Designing a minibinder against a Nitrobacter DUF3658 protein

The starting design is an 87-residue minibinder that lays a four-stranded sheet against a helical face of its target, a DUF3658 domain-containing protein from Nitrobacter. Nothing here was measured: structures and binding effects alike are computational predictions.

Target sequence: MITEANLQLEPHDDLNRIILSFVRSDWRKVAFVVGSVLHWYEDRQIKMDDQEIMKKILALIDTKKIESQGDILDWKRSEVRVVQSDS

Starting binder: QTLLLTLEEAMELIGEKVEEVIEELKELEEDDEFVEFYEVDKYEGKGGENVYAFMFEDKNDNVAMLFLYENEETGEVERVKVIYLSQ

Modelled complex:
């Protein structure tokens, strides 16, 4: 039987936090972020799909939590960083 | 010649000081156009150990990530992982 506490800890909620833990103020390759997140989940023996990670990265860009440059679908030729507040 | 780090080659790093490995890898980038380091990042692993993550790309656009797990008492590499990404 699933309790209400178990329903509060969904993998997708953690995924956003884990992705953001690998995104910094300097530009960082999407490939590095995806690979680091895959490793984080593999080390914890939690199944994770790189396409699911990428879907969340795209959502973070769309909601302006992070910003991107380059061809985002080409992970080794695109970058992400934390949205800069100074301008 | 293309330098592609294998798990067998990465295991040779076990027992070396993490600080020295970082310097050696950076020197390879300067002296060898076949190995391009993009990032070094430190984060906390599953058991609380320090993990150093490296991303490099060969001339064939193969991307590899090397993960070094630091023994906090000695500063030495105690285990390694290699993850290959293809795009």
């Amino acid at each position: 039987m699933i309790t209400e506490a178990n329903l509060q800890l969904e993998p997708h909620d953690d995924l956003n936090r884990i992705i953001l833990s690998f995104v910094r103020s300097d530009w960082r390759k999407v490939a590095f972020v995806v690979g680091s997140v895959l490793h984080w989940y593999e080390d914890r023996q939690i199944k994770m799909d790189d396409q699911e990670i990428m879907k969340k990265i795209l959502a973070l860009i769309d909601t302006k939590k992070i910003e991107s440059q380059g061809d985002i679908l080409d992970w080794k030729r695109s970058e992400v960083r934390v949205v800069q507040s100074d301008s | 010649q293309t330098l592609l780090l294998t798990l067998e080659e990465a295991m040779e790093l076990i027992g070396e000081k993490v600080e020295e490995v970082i310097e050696e890898l950076k020197e390879l980038e300067e002296d060898d156009e076949f190995v391009e380091f993009y990032e070094v990042d430190k984060y906390e692993g599953k058991g609380g150990e320090n993990v150093y993550a490296f991303m490099f790309e060969d001339k064939n656009d193969n991307v590899a990530m090397l993960f070094l797990y630091e023994n906090e008492e000695t500063g030495e590499v105690e285990r390694v992982k290699v993850i290959y990404l293809s795009q």

The binder's E39 and D41 form salt bridges with the target's R28, and D41 also reaches target R24. Binder M55 and M65 cover target F32, while binder Y43, F67, Y69 and I83 surround target H39. Binder K46, R79 and K81 meet target D43, and the binder's last residue, Q87, rests against target W75.

Each candidate makes substitutions in the binder and is compared with the best design so far, which changes only when a candidate outperforms it.

1. Problem: What does F67M+K81L+I83Q do in strands 3 and 4? Solution: It is predicted to be strongly deleterious. M67 and L81 touch target H39, but K81's salt bridge to target D43 disappears, as does binder Y43's hydrogen bond to H39. Q83 shifts from H39 to target L38. New polar contacts from binder E57 and S86 apparently cannot offset the disturbance.

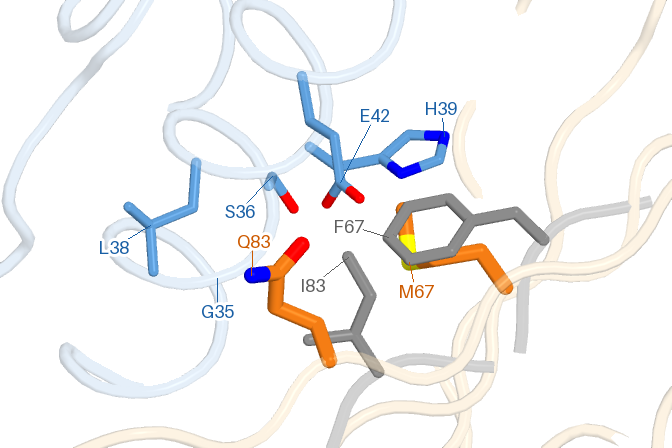
I83Q and F67M near target L38, H39 and E42, with old side chains gray, new ones orange and target residues blue. In every panel, a dashed line is a polar contact in that particular model; the description keeps to bonds found in a majority of the models.

2. Problem: How does Y43F+Y69F, which removes the tyrosines' hydroxyls, fare? Solution: It underperforms in silico. Both rings still touch target H39, but neither can hydrogen-bond to it. A polar group seems useful at one or both positions.

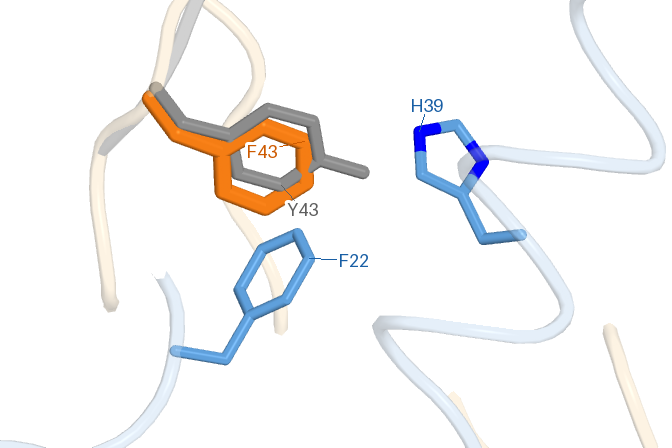
Y43F beside target F22 and H39.

3. Problem: What follows from F67S+L85I, in neighboring strands? Solution: Predicted affinity is far lower. I85 extends its contact from target A31 to G35 and W75. S67 hydrogen-bonds to target H39, but the phenyl ring is gone, and binder Y43 and Y69 lose their hydrogen bonds to that histidine. The ring may help organize this cluster.

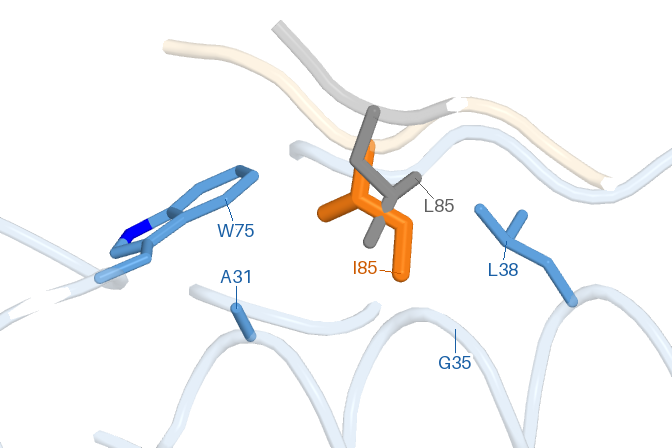
L85I among target A31, G35, L38 and W75.

4. Problem: How does L28K+Y43Q+K81R, spanning helix 2 and the sheet, compare? Solution: It ranks higher, and all three substitutions are carried forward. Q43 keeps contact with target F22 and hydrogen-bonds to target S36 instead of H39. R81 gives up lysine's salt bridge with target D43 to lie along H39 and pair with target E42. Position 28 stays off the interface. Glutamine's amide and arginine's reach may suit this polar patch, though their effects are not separated.

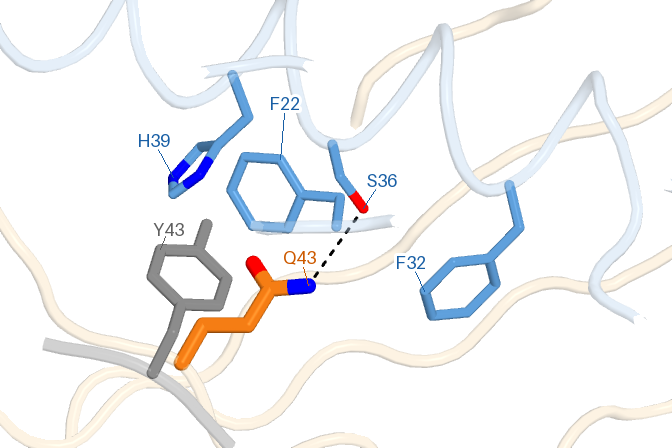
Y43Q with target F22, F32, S36 and H39.

5. Problem: What happens when D41K+D61N+Q87N replaces two acids and shortens the last side chain? Solution: It is predicted to destabilize the complex greatly. K41 loses aspartate's salt bridges to target R24 and R28 and its contact with target F32. N61 loses its links to target K76 and R77, while N87 stays against target W75. Removing negative charge opposite basic residues is a likely cause.

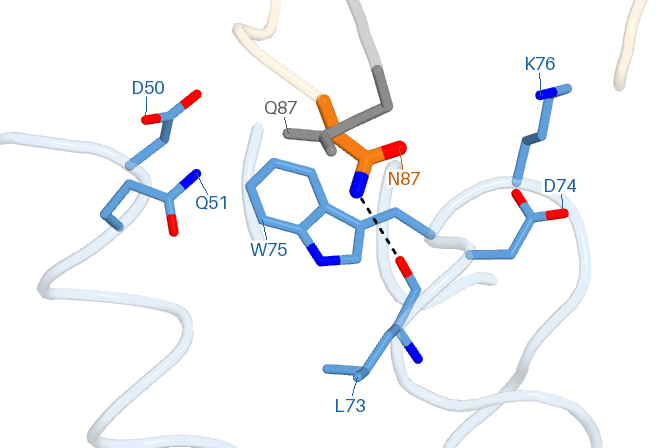
Q87N near target L73, D74, W75 and K76.

6. Problem: What is the effect of G45D+L85H, in strands 1 and 4? Solution: The candidate ranks far lower. D45 gains a salt bridge to target R44, and H85 hydrogen-bonds to the backbone of target A31. However, binder Y69 lets go of target D43, and binder Q87 of target W75. A polar ring may fit poorly where leucine met the small, nonpolar surface of target A31 and G35.

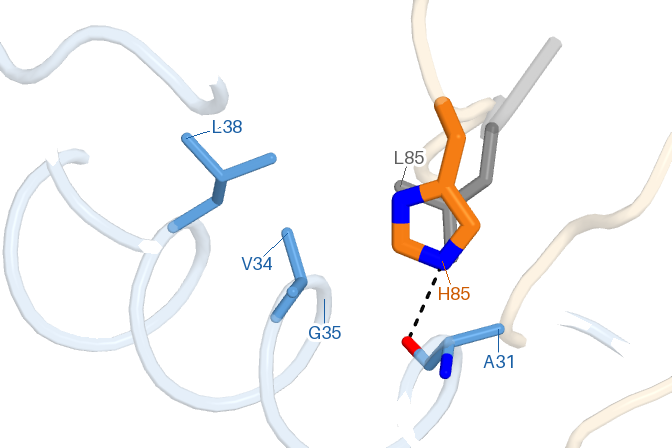
L85H facing target A31, V34, G35 and L38.

7. Problem: How does G45S+K46E+R79E, with its two charge reversals, perform? Solution: It is predicted to be neutral and is not kept. S45, like glycine, only grazes the target. E46 retains the hydrogen bond to target D43, which uses the binder's backbone and needs no particular side chain. Salt bridges from binder 79 to D43 and from binder R81 to target E42 vanish, suggesting that they are dispensable.

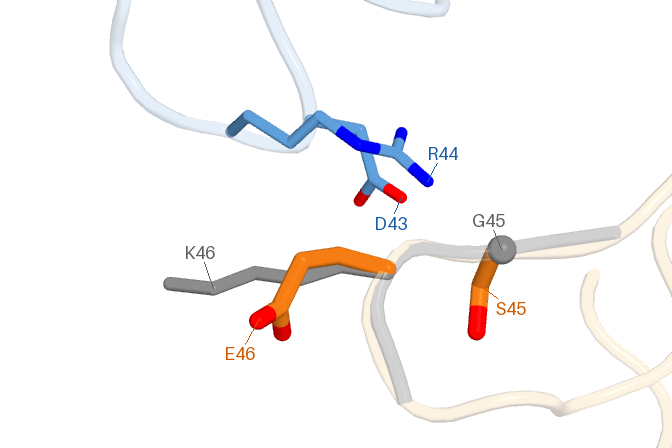
K46E and G45S beside target D43 and R44.

8. Problem: What does D41Q+M55F do in strands 1 and 2? Solution: It underperforms by a wide margin in silico. Q41 offers target R28 a hydrogen bond in place of the salt bridges to R24 and R28. F55 keeps target A31 but loses target K29 and F32, perhaps because a rigid ring cannot follow the surface as methionine does. Either change could be responsible.

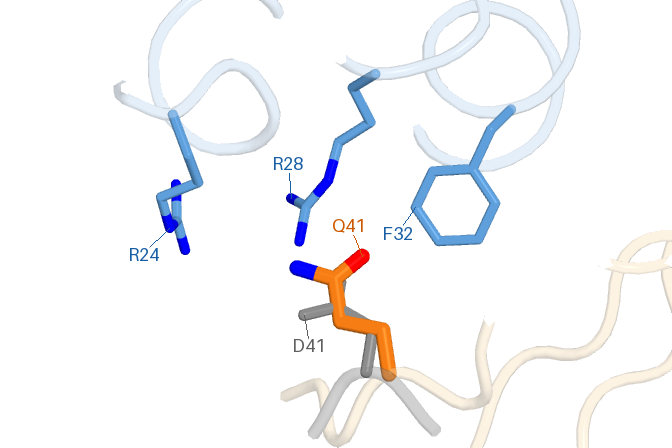
D41Q with target R24, R28 and F32.

9. Problem: What comes of G47D+F54I, in a loop and strand 2? Solution: It outperforms the best design so far in silico, and both substitutions are carried forward. Neither position holds a lasting contact with the target, before or after, and binder R79 and R81 lose their salt bridges. The contacts do not explain the gain; an effect on the binder's own fold is possible.

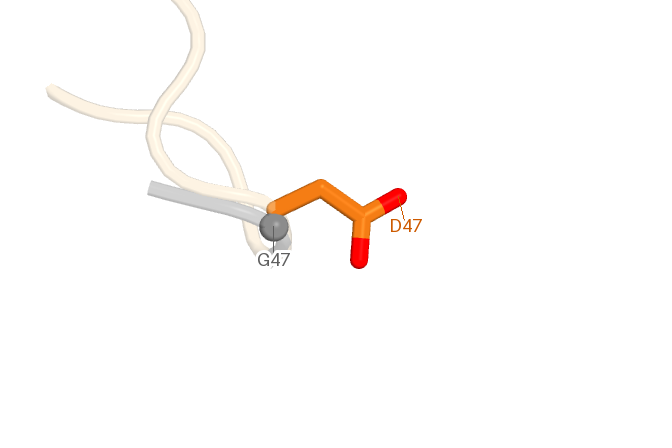
G47D, with no target residue near enough to draw.

10. Problem: Does D31E+G45S+Q87N, three modest changes, alter the ranking? Solution: It ranks about level. Binder position 31 lies away from the target, and S45 only brushes it. N87 loses glutamine's hydrogen bonds to the backbone of target L73 and W75, so those bonds seem to matter little.

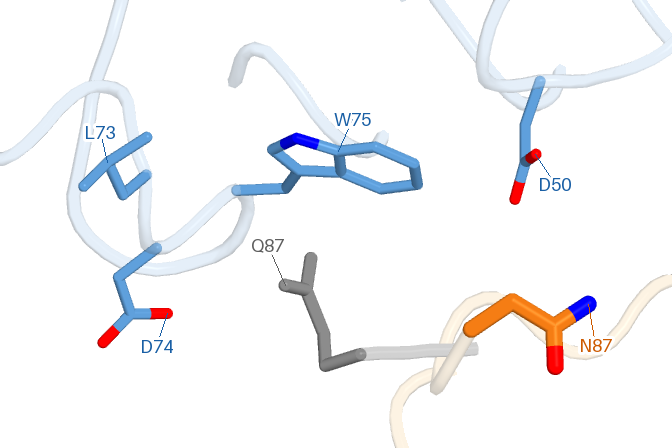
Q87N near target D50, L73, D74 and W75.

11. Problem: How does E39T+K46F, in strand 1 and the following loop, fare? Solution: Predicted affinity is lower. Short, uncharged T39 loses both the salt bridge to target R28 and the contact with target F32, and binder Y38 leaves target K29. F46 loses the backbone hydrogen bond to target D43. Both ends of the strand appear to loosen.

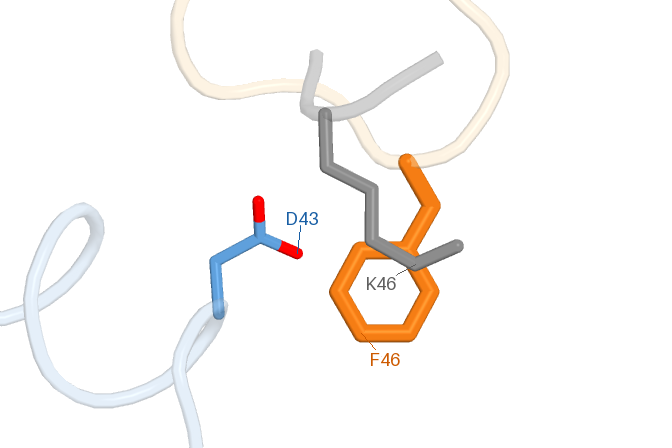
K46F near target D43, with the old binder superimposed on the new pose.

12. Problem: What does D41E+Q43E do to strand 1? Solution: It is predicted to be deleterious. E41 keeps the salt bridges to target R24 and R28, and E43 keeps its contacts with target F22 and S36, so lost contacts do not explain the result. The longer acid may be strained, or the new charge at 43 may be costly to bury.

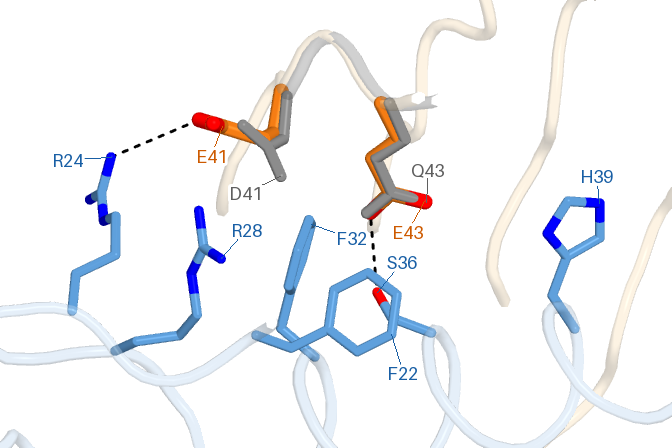
D41E and Q43E with target F22, R24, R28, F32, S36 and H39.

13. Problem: How does E23A+Y84Q+Q87N, in helix 2, strand 4 and the tail, compare? Solution: Predicted affinity is essentially unchanged. Binder positions 23 and 84 do not engage the target. N87 gives up its hold on target L73 and W75 and only skims target K76, again without evident cost.

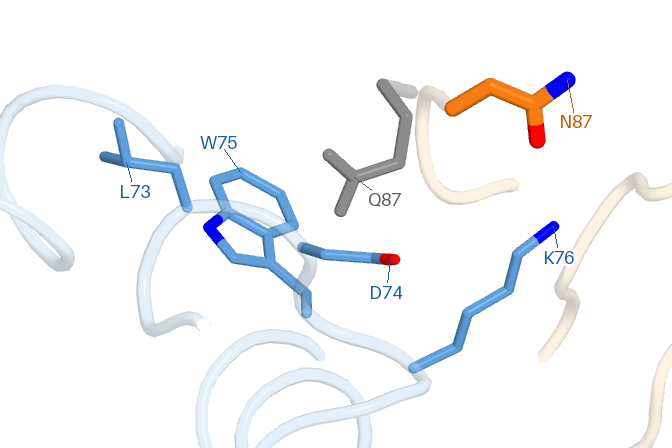
Q87N beside target L73, D74, W75 and K76.

14. Problem: What follows from R79M+I83E+Q87L, along the binder's final stretch? Solution: It ranks lower. Position 79 had little contact to lose, and L87 still leans on target W75. E83 gives up isoleucine's contacts with target L38 and H39 and brings negative charge close to target E42. Lost packing and repulsion are plausible causes.

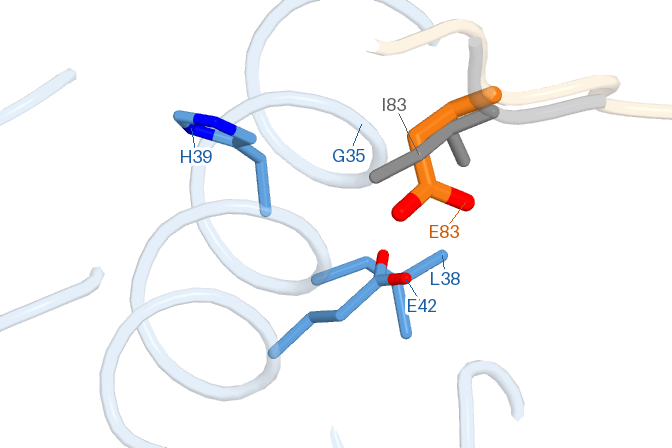
I83E near target G35, L38, H39 and E42.

15. Problem: What is the effect of shrinking two side chains with F56L+Q87N? Solution: The pair is predicted to be neutral. Binder position 56 is off the interface with either residue. N87 disengages from the target altogether, further evidence that the tail contributes little.

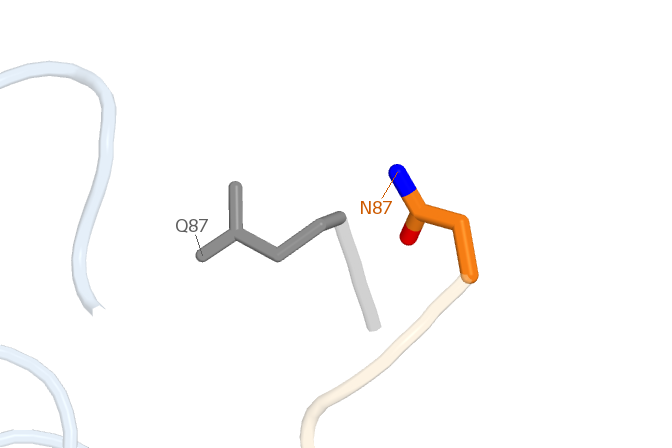
Q87N, with the old binder superimposed on the new pose and no target residue near enough to draw.

16. Problem: How does E39Q+G45N+I83E, which removes one acid and adds another, perform? Solution: It is predicted to destabilize the complex severely. Q39 hydrogen-bonds to target D26 but cannot form a salt bridge with target R28. N45 scarcely meets the target. E83 again trades its packing for a place near target E42, and binder Y69 loses its hydrogen bond to target D43. Charge seems to be removed where it helps and added where it repels.

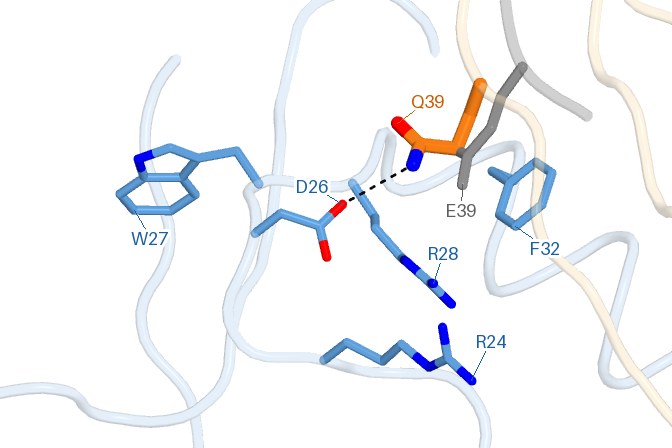
E39Q among target R24, D26, W27, R28 and F32.

17. Problem: What does F34L+Q87N, in a loop and the tail, change? Solution: The candidate performs about the same in silico. Binder position 34 stays clear of the target. Here N87 reproduces glutamine's hydrogen bonds to the backbone of target L73 and W75, so the interface is much as before.

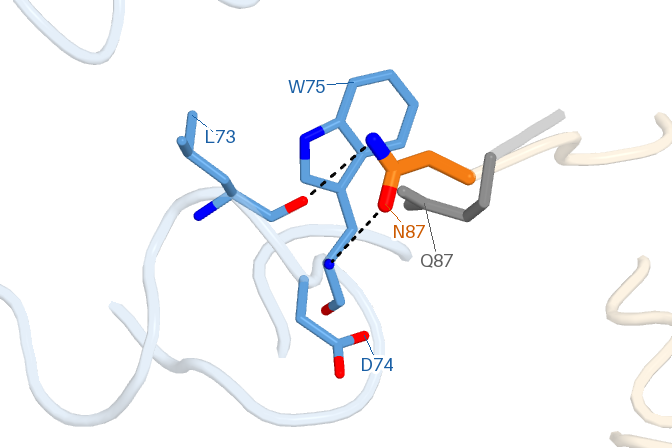
Q87N with target L73, D74 and W75.

18. Problem: What happens with L5I+Q87N, at opposite ends of the binder? Solution: It ranks neither appreciably higher nor lower. Position 5 lies outside the interface, and N87 now hydrogen-bonds to target K76. Binder E57 loses its salt bridge to K76 while binder D61 gains one to target R77, suggesting that this edge has interchangeable arrangements.

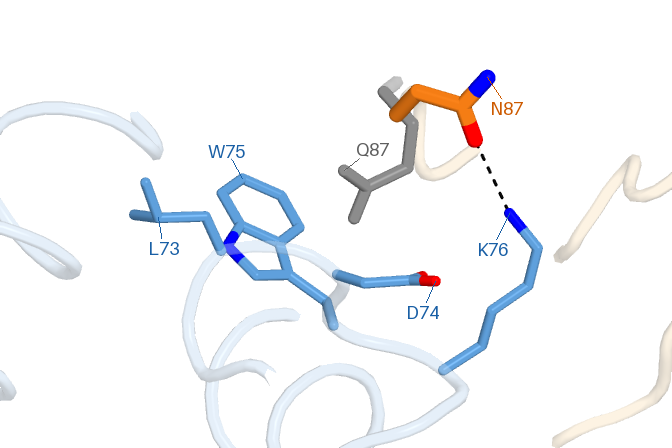
Q87N near target L73, D74, W75 and K76.

19. Problem: How does E39D+Q43T+F67W, which shortens two side chains and enlarges a third, fare? Solution: Predicted affinity falls sharply. D39 preserves the contacts with target R28 and F32, but T43 loses the hydrogen bond to target S36. W67 hydrogen-bonds to target H39, yet binder Y69 and I83 no longer pack against that histidine. The larger ring may crowd out its neighbors.

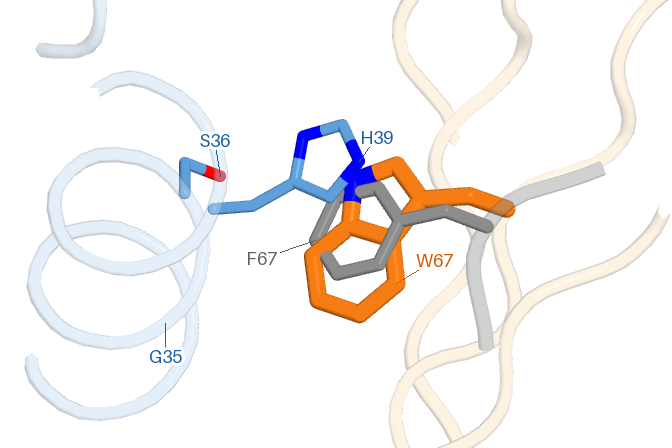
W67, from the substitution F67W, against target G35, S36 and H39.

The best design overall is candidate 9, which carries L28K+Y43Q+G47D+F54I+K81R. It ranks far higher than the starting design, and its interface is predicted with confidence.

Final binder: QTLLLTLEEAMELIGEKVEEVIEELKEKEEDDEFVEFYEVDKQEGKDGENVYAIMFEDKNDNVAMLFLYENEETGEVERVRVIYLSQ

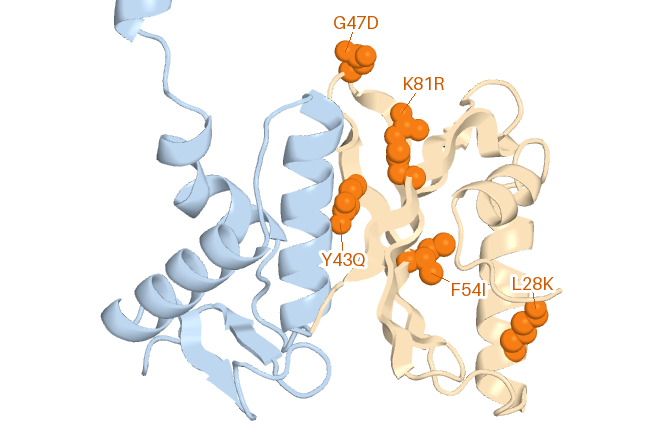
The final complex, with the target pale blue, the binder pale orange and side chains that differ from the start shown as orange spheres.

What does this target want from a binder? Substitutions came in groups, so preferences at single positions are inferences. The predictions favor acids opposite target R24 and R28, specifically binder E39 and D41. They favor nonpolar side chains along the target helix: M55 and M65 over target F32, L85 at target A31, and I83 at target L38. Around target H39 they favor a phenyl ring at binder 67, flanked by Y69 and R81, with neutral, polar Q43 reaching target S36. Binder D47 and I54 accompany a predicted gain without touching the target.

The predictions tolerate asparagine at binder 87, serine at 45 and glutamate at 46 and 79, at least in the combinations tried. They disfavor removing the acids at 39 and 41, placing an acid at 83 near target E42, putting histidine at 85 or phenylalanine at 55, and replacing F67 with a smaller or larger residue. A new hydrogen bond or salt bridge is not expected to make up for disrupted packing around target F32 and H39.